# An antibody against the arginine-bearing helix of an HMA domain

An arginine stands on a helix in the middle of this binding site, with a second arginine beside it and a glutamate farther along. The target is an HMA domain-containing protein, and the binder is an antibody Fv. Every structure and binding effect here is computed rather than measured.

Target sequence: MQNTLNLSVTGMHCGSCVRRVTTALEAVPGVQVQSVEVGLAHVAFDPDKATPQEIAASINRIGFQASIQ

Starting Fv: VH: QVQLVQSGAEVKKPGASVKLSCKASGYGFTDLFMHWVRQAPGQSLEWLGWISKSGRLAQYSQKFQDRVTITRDTSARTSYMELSSLRSGDTAVYFCARIDLENPAIPKHYWGKGTLVTVSS VL: DIQMTQSPDSLAVSLGERATINCKSSQSLYNSNSNNYDLAWYQQKPGQPPKVLIYWASNRASGVPDRFSASGSGTDFTLTISSLQAADVAVYYCHQDYSMPLTFGQGTKVEIK

In silico complex, binder last:
Amino acid sequence: MQNTLNLSVTGMHCGSCVRRVTTALEAVPGVQVQSVEVGLAHVAFDPDKATPQEIAASINRIGFQASIQ
Amino acid sequence: QVQLVQSGAEVKKPGASVKLSCKASGYGFTDLFMHWVRQAPGQSLEWLGWISKSGRLAQYSQKFQDRVTITRDTSARTSYMELSSLRSGDTAVYFCARIDLENPAIPKHYWGKGTLVTVSS
Amino acid sequence: DIQMTQSPDSLAVSLGERATINCKSSQSLYNSNSNNYDLAWYQQKPGQPPKVLIYWASNRASGVPDRFSASGSGTDFTLTISSLQAADVAVYYCHQDYSMPLTFGQGTKVEIK
């Protein structure tokens, strides 16, 4: 069963940031990226494999600030 | 060791399309995002676009966005680049590459050997 | 688009002498998310794909001889070969990954004098 998650992402100052956030999210087991834009990410995830906190942390680890919407 | 194996040279007429492939192989490899870059004879490198690991997200150079499509087949570990409405100025060597400045400990830069596409009248 | 301008376009240097290549970007390449400059230097020999020498403006890639060094900040970057060898005859490119489209300098051809 998949849940959805919307994340507000601050600190995206560069044009390559979409690729960087997408790459980080795609490395989290159980996460499927639906879209990434400057300031916003939408994902589906398997709650048995990932939590919203872990998903946000994957973005924060590479230097952004993710907030669960 | 990871290798990017590209399809063979192509000769095309103006107005045709070409679809090139880039297969990732090697021990320890996981599917990675992929850039496509070309180099015309005697010229510098020119970025065409990239595709995400899953293939769900691609971004293209504005110069090429009307004519280029980048896709991937994750089960075959292969990325494809298709360029339509070919003209003589599209004669170039086309590279697939992983260009990665994200990982501070071990940057991973892999380039295919390139595929020559010749567009002749 | 970020323009990358190299100087000189070509450079002839005697074996064992120092070669210096400059690269200027049209805007800062400082990435505050990583606290690094998103600039790399590539070496390309005829018939081969580019090979990365330097990443983050100053870090040598694995397996690159220490005669290659690089520095710079903001918009101004330099690649130095401290003692040119025959194997260093190539075209050198600077490259930015700060913003899409990814862009490259026009290249600097290094030859033996």

Antibody residues are marked HC (heavy chain) or LC (light chain) and numbered sequentially along each chain. Unmarked residues belong to the target. Each design is built from and compared with the reference, the best sequence so far.

## CDR-H2 and the loops around it

What comes of HC S52→T, where the serine hydrogen-bonds to E26?

Prediction: The design is far inferior by the score. No reliable pose emerges, so contacts cannot explain why one added methyl costs so much.

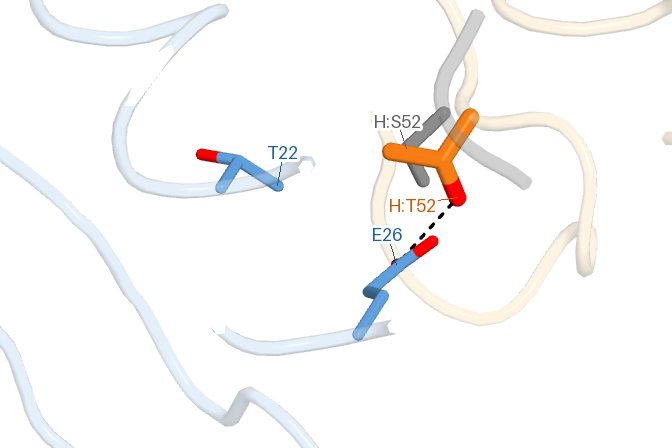
HC S52→T near T22 and E26, with the old side chain gray, the new one orange and target residues blue. Throughout, dashed lines are the polar contacts of just the one model drawn; a bond that most other predictions lack is treated as absent in the text.

What if the same swap has company, as HC S52→T/LC Y98→A/LC L102→Y? LC Y98 rests against C14 and bonds to S16 through its backbone, while LC L102 grazes S16 and R19.

Prediction: Binding is much less likely, by the model, and the pose is again uncertain. The threonine alone could account for this.

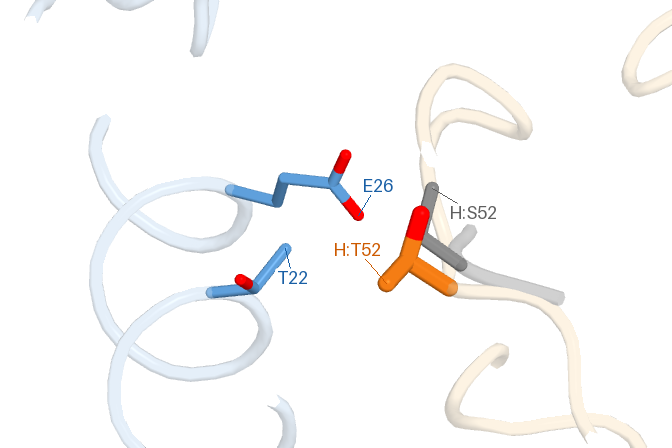
HC S52→T near T22 and E26, overlaid on the earlier design's pose.

How does HC S54→D/HC E102→P/LC N33→S fare? HC S54 hydrogen-bonds to E26, HC E102 lies against R20, and LC N33 bonds to the backbone of G11 and G63.

Prediction: The score is about level. The new aspartate sits near the like-charged E26 and the proline leaves R20, but LC S33 keeps the backbone bonds and HC D100 gains a salt bridge to R19. Gains and losses may cancel.

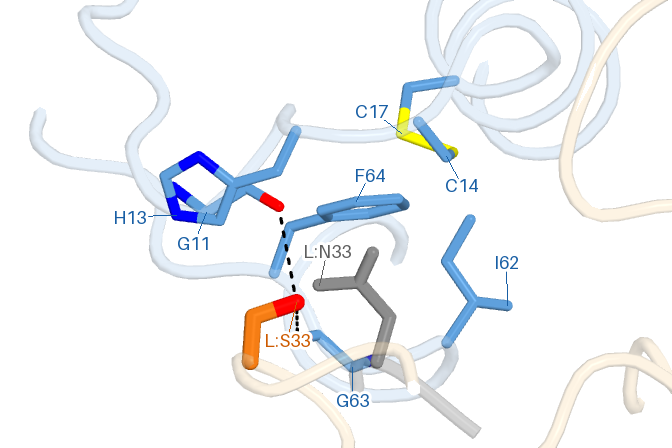
LC N33→S among G11, I62, G63 and F64.

What about HC S52→P, which removes the hydroxyl that bonds to E26?

Prediction: Binding is expected to stay much the same. Proline settles against T22, suggesting that compact packing can stand in for this hydrogen bond.

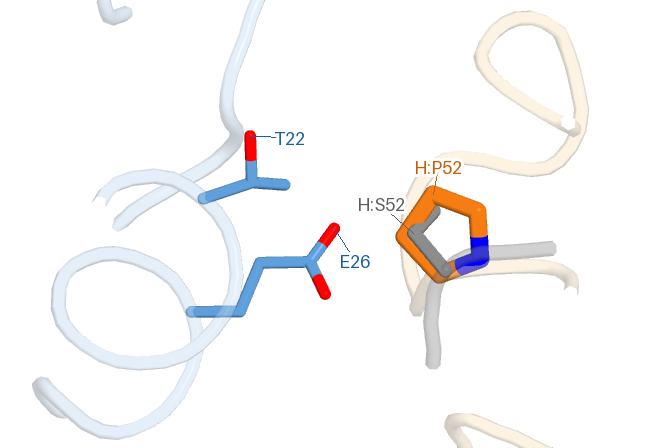
HC S52→P beside T22 and E26.

Where does HC E102→D/LC Y98→P/LC L102→Y lead? The old residues meet R20, C14 and S16, and the edge of R19, respectively.

Prediction: It is predicted to impair binding severely, with no dependable pose. Proline restricts a stretch of backbone that bonded to S16, but any of the swaps could be responsible.

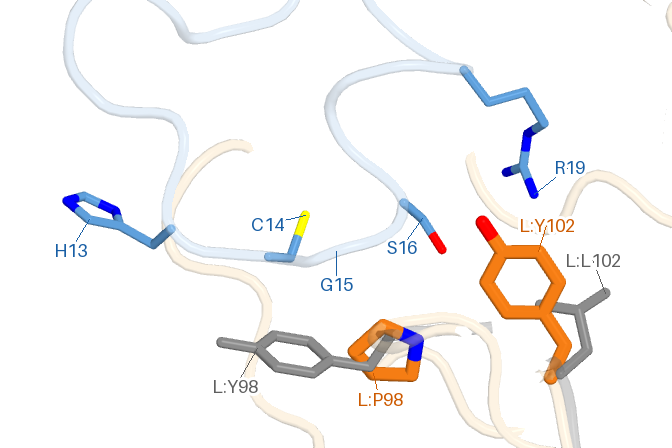
LC Y98→P/LC L102→Y near C14, S16 and R19, overlaid on the earlier design's pose.

What happens with HC K53→Y? The lysine lies along E26 and bonds to it through its own backbone.

Prediction: The design falls far below the reference by the score. The model cannot place it confidently, though losing a flexible positive side chain beside a glutamate is a plausible cause.

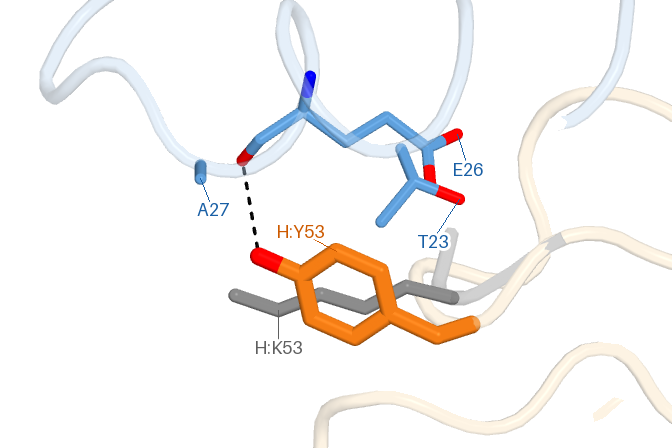
HC K53→Y near T23, E26 and A27.

## Around R20 and along the helix

What does HC A105→D/LC N31→S/LC Y98→N do? HC A105 has no stable contact, LC N31 brushes R20, and LC Y98 leans on C14.

Prediction: This design is superior by the score and becomes the reference, with all three swaps. LC S31 and LC N33 now hydrogen-bond to R20, LC N98 bonds backbone to backbone with G15 and S16, and HC D105 makes no steady contact. Extra polar partners for R20 may help, but the credit cannot be divided.

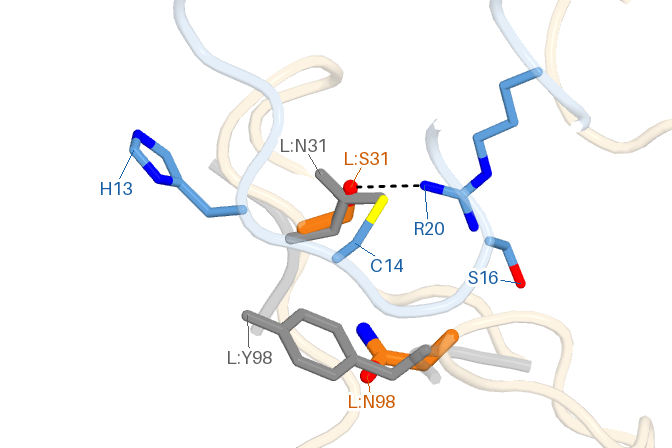
LC Y98→N/LC N31→S near C14, S16 and R20.

How does LC M100→R play out, where methionine lightly touches G15, S16 and R19?

Prediction: The antibody is less likely to bind, by the model. Arginine rests on G15, and this spot near R19 may suit an uncharged side chain better.

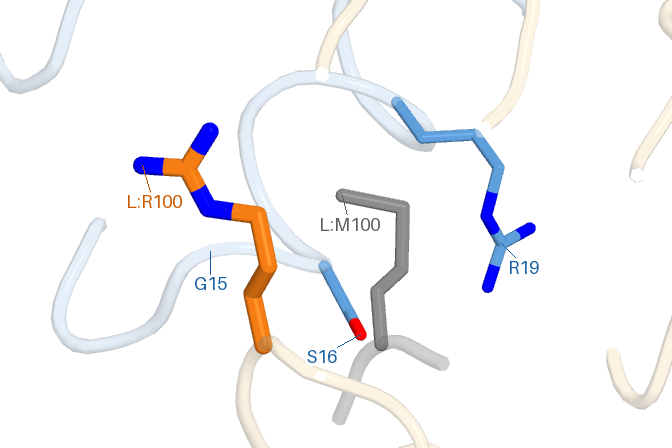
LC M100→R near G15, S16 and R19.

What follows from HC K53→N, given that the lysine now also bonds to the backbone of E26?

Prediction: The swap is predicted to impair binding. The pose moves, and asparagine keeps only the bond from its own backbone. Lysine's reach and charge both seem useful.

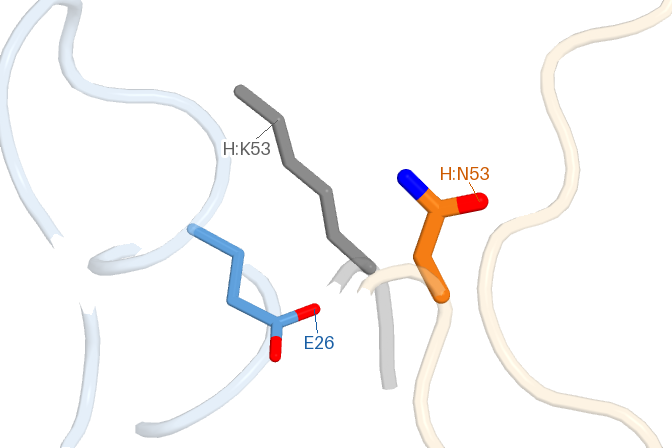
HC K53→N beside E26.

What is the effect of LC N33→Y? The asparagine bonds to R20 and the I62 backbone while lying against G63 and F64.

Prediction: By the score, the design is inferior. The ring presses on R20, I62 and F64 but makes neither hydrogen bond, so bulk appears a poor trade for polar contacts here.

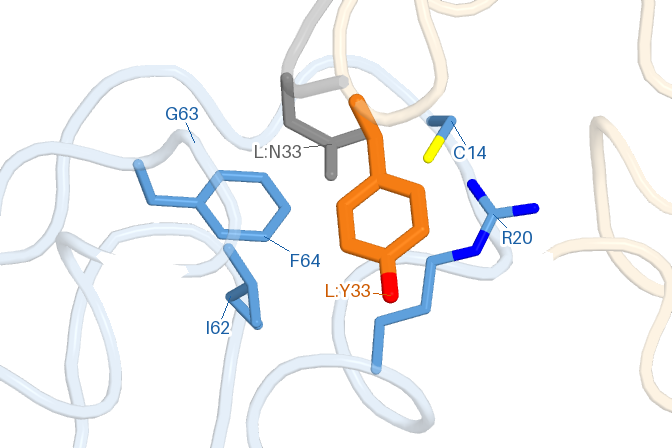
LC N33→Y among R20, I62, G63 and F64.

And LC S31→D/LC N33→F/LC S99→Q? The first two old residues hydrogen-bond to R20, while LC S99 skims G15 and S16.

Prediction: The model rates binding far less likely. The pose shifts, phenylalanine covers I62, G63 and F64, and aspartate forms no salt bridge. Losing both bonds to R20 probably contributes.

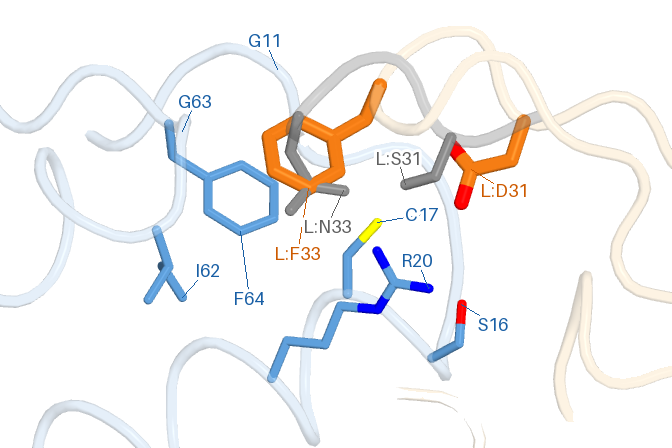
LC N33→F/LC S31→D near S16, R20, I62 and F64.

How does HC S52→Y compare, now that the serine only grazes T22 and E26?

Prediction: It is inferior by the score. Tyrosine contacts both residues, but the pose moves and HC W50 leaves T22. The ring may crowd the helix, although size cannot explain threonine's heavier penalty.

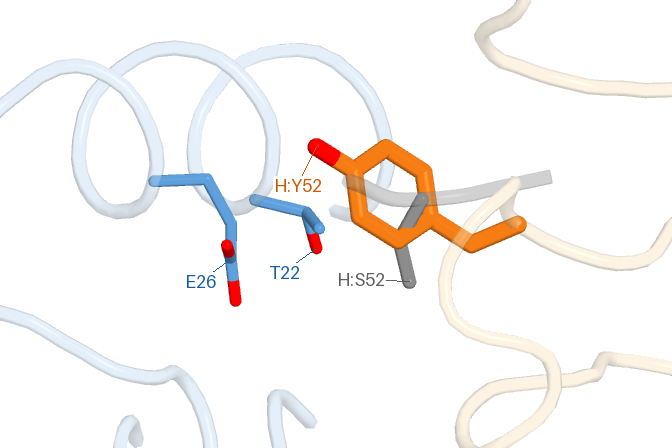
HC S52→Y against T22 and E26.

What results from HC W50→S/LC N33→F/LC S99→H? The tryptophan spans R19, T22 and T23, LC N33 bonds to R20 and I62, and LC S99 is lightly engaged.

Prediction: Weaker binding is expected. HC S50 scarcely reaches R19, LC F33 offers only packing, and LC H99 brushes C14. Lost coverage of the helix and lost hydrogen bonds may both matter.

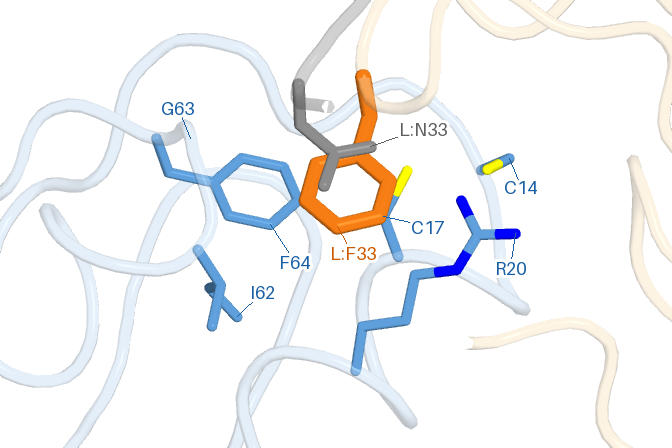
LC N33→F near R20, I62 and F64.

## CDR-L3 and the start of the helix

What does LC S99→D bring, where serine makes only glancing contact with G15 and S16?

Prediction: The swap is predicted to improve binding, and the reference now carries it. Contacts are unchanged and offer no explanation. A negative charge may suit the helix's partially positive N-terminal end and its nearby arginines.

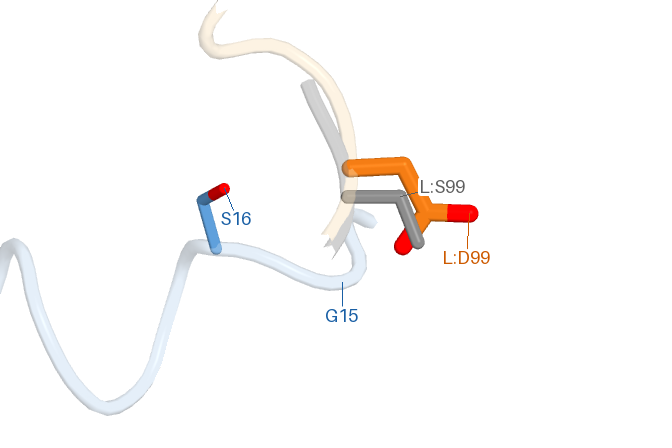
LC S99→D near G15 and S16.

What about HC L57→T/LC N33→R/LC D99→S? HC L57 grazes V18 and T22, LC N33 bonds to the G11 backbone, and LC D99 skims G15 and S16.

Prediction: This combination is less likely to bind, by the model. Threonine loses touch with the target, and arginine brings a like charge close to R20. That repulsion and the missing aspartate are both suspects.

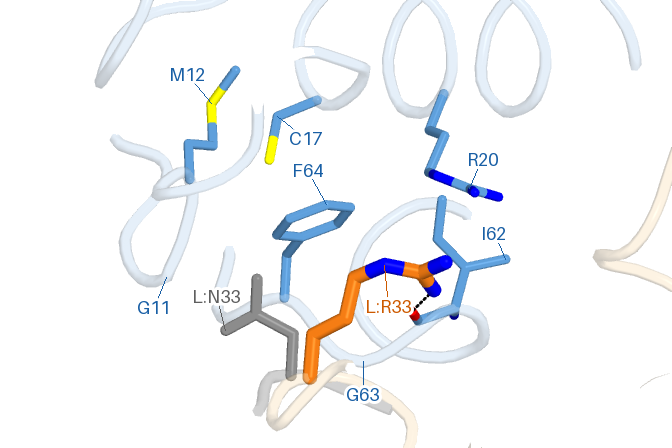
LC N33→R near R20, I62, G63 and F64.

What happens when LC N98→Y restores the original residue? The asparagine now only brushes C14, G15, S16 and R20.

Prediction: The design is superior by the score and takes over as the reference. Tyrosine regains its packing on C14 and its backbone bond to S16, probably seating the loop better. The earlier three-swap gain may have come despite the asparagine.

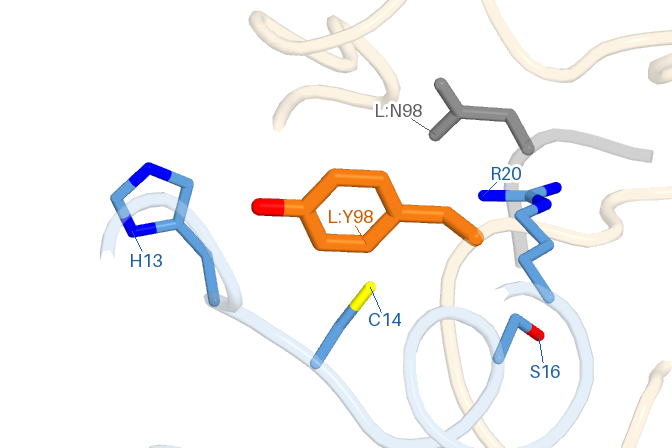
LC N98→Y near C14, S16 and R20.

How does LC D99→S fare alone? With tyrosine next door, the aspartate lies against C14 and hydrogen-bonds to the G15 backbone.

Prediction: Predicted binding is sharply impaired. Serine only grazes C14 and S16, which suggests that the carboxylate helps cap the start of the helix.

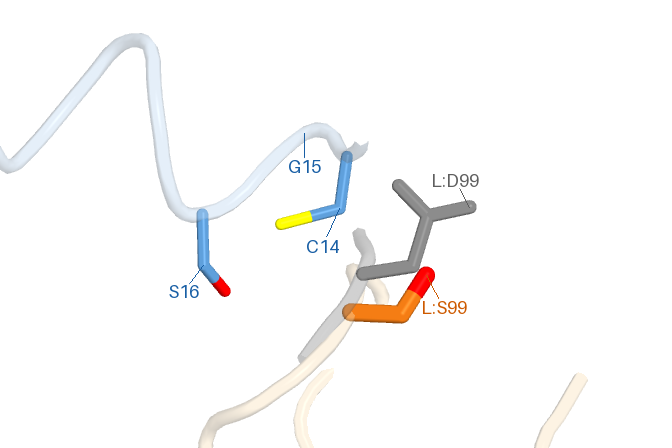
LC D99→S near C14, G15 and S16.

What comes of LC M100→E, where methionine now rests on G15?

Prediction: The design is far inferior by the score. Glutamate hardly touches G15 and S16, and forms no salt bridge. Since arginine also lost ground, this position seems to prefer neutral packing to either charge.

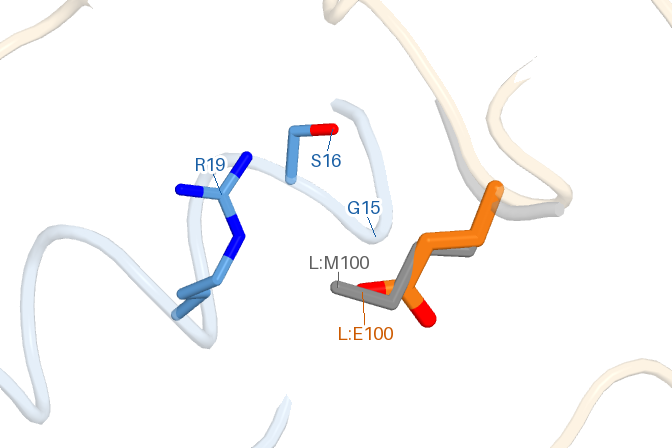
LC M100→E near G15, S16 and R19.

## What this target wants

The best design overall is the one that restores LC Y98. It differs from the start by HC A105→D/LC N31→S/LC S99→D and is far superior to it by the score, though confidence in its modelled interface is only moderate.

Final Fv: VH: QVQLVQSGAEVKKPGASVKLSCKASGYGFTDLFMHWVRQAPGQSLEWLGWISKSGRLAQYSQKFQDRVTITRDTSARTSYMELSSLRSGDTAVYFCARIDLENPDIPKHYWGKGTLVTVSS VL: DIQMTQSPDSLAVSLGERATINCKSSQSLYSSNSNNYDLAWYQQKPGQPPKVLIYWASNRASGVPDRFSASGSGTDFTLTISSLQAADVAVYYCHQDYDMPLTFGQGTKVEIK

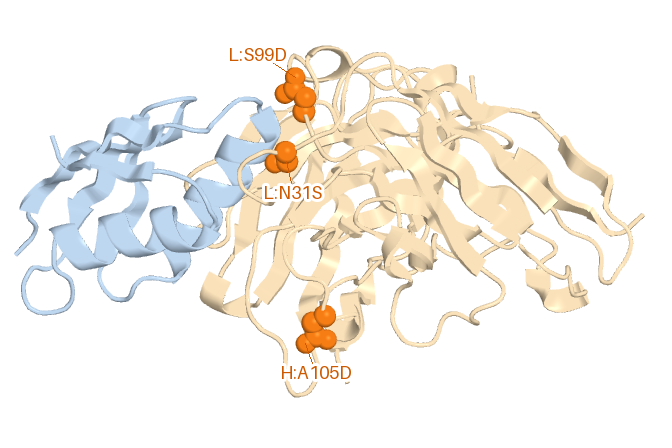
The final complex, with the target pale blue, the binder pale orange and side chains changed from the start as orange spheres.

The predictions favor acidic partners for the two arginines. LC D97 forms salt bridges with R19 and R20, and LC D38 and HC E102 also pair with R20, while the aromatic HC F33, HC H35 and HC W50 pack around R19. Of these, only HC W50 and HC E102 were varied, and never alone.

At the start of the helix, the clearest preferences are tyrosine at LC 98, aspartate at LC 99 and uncharged methionine at LC 100. Near E26, the model favors lysine at HC 53 and serine or proline at HC 52. Beside the I62–F64 loop, a small polar residue suits LC 33.

The predictions argue against threonine or tyrosine at HC 52, aromatic rings or positive charge at LC 33, and either charge at LC 100. Even on this arginine-rich surface, an added acid appears to help only when it is well placed.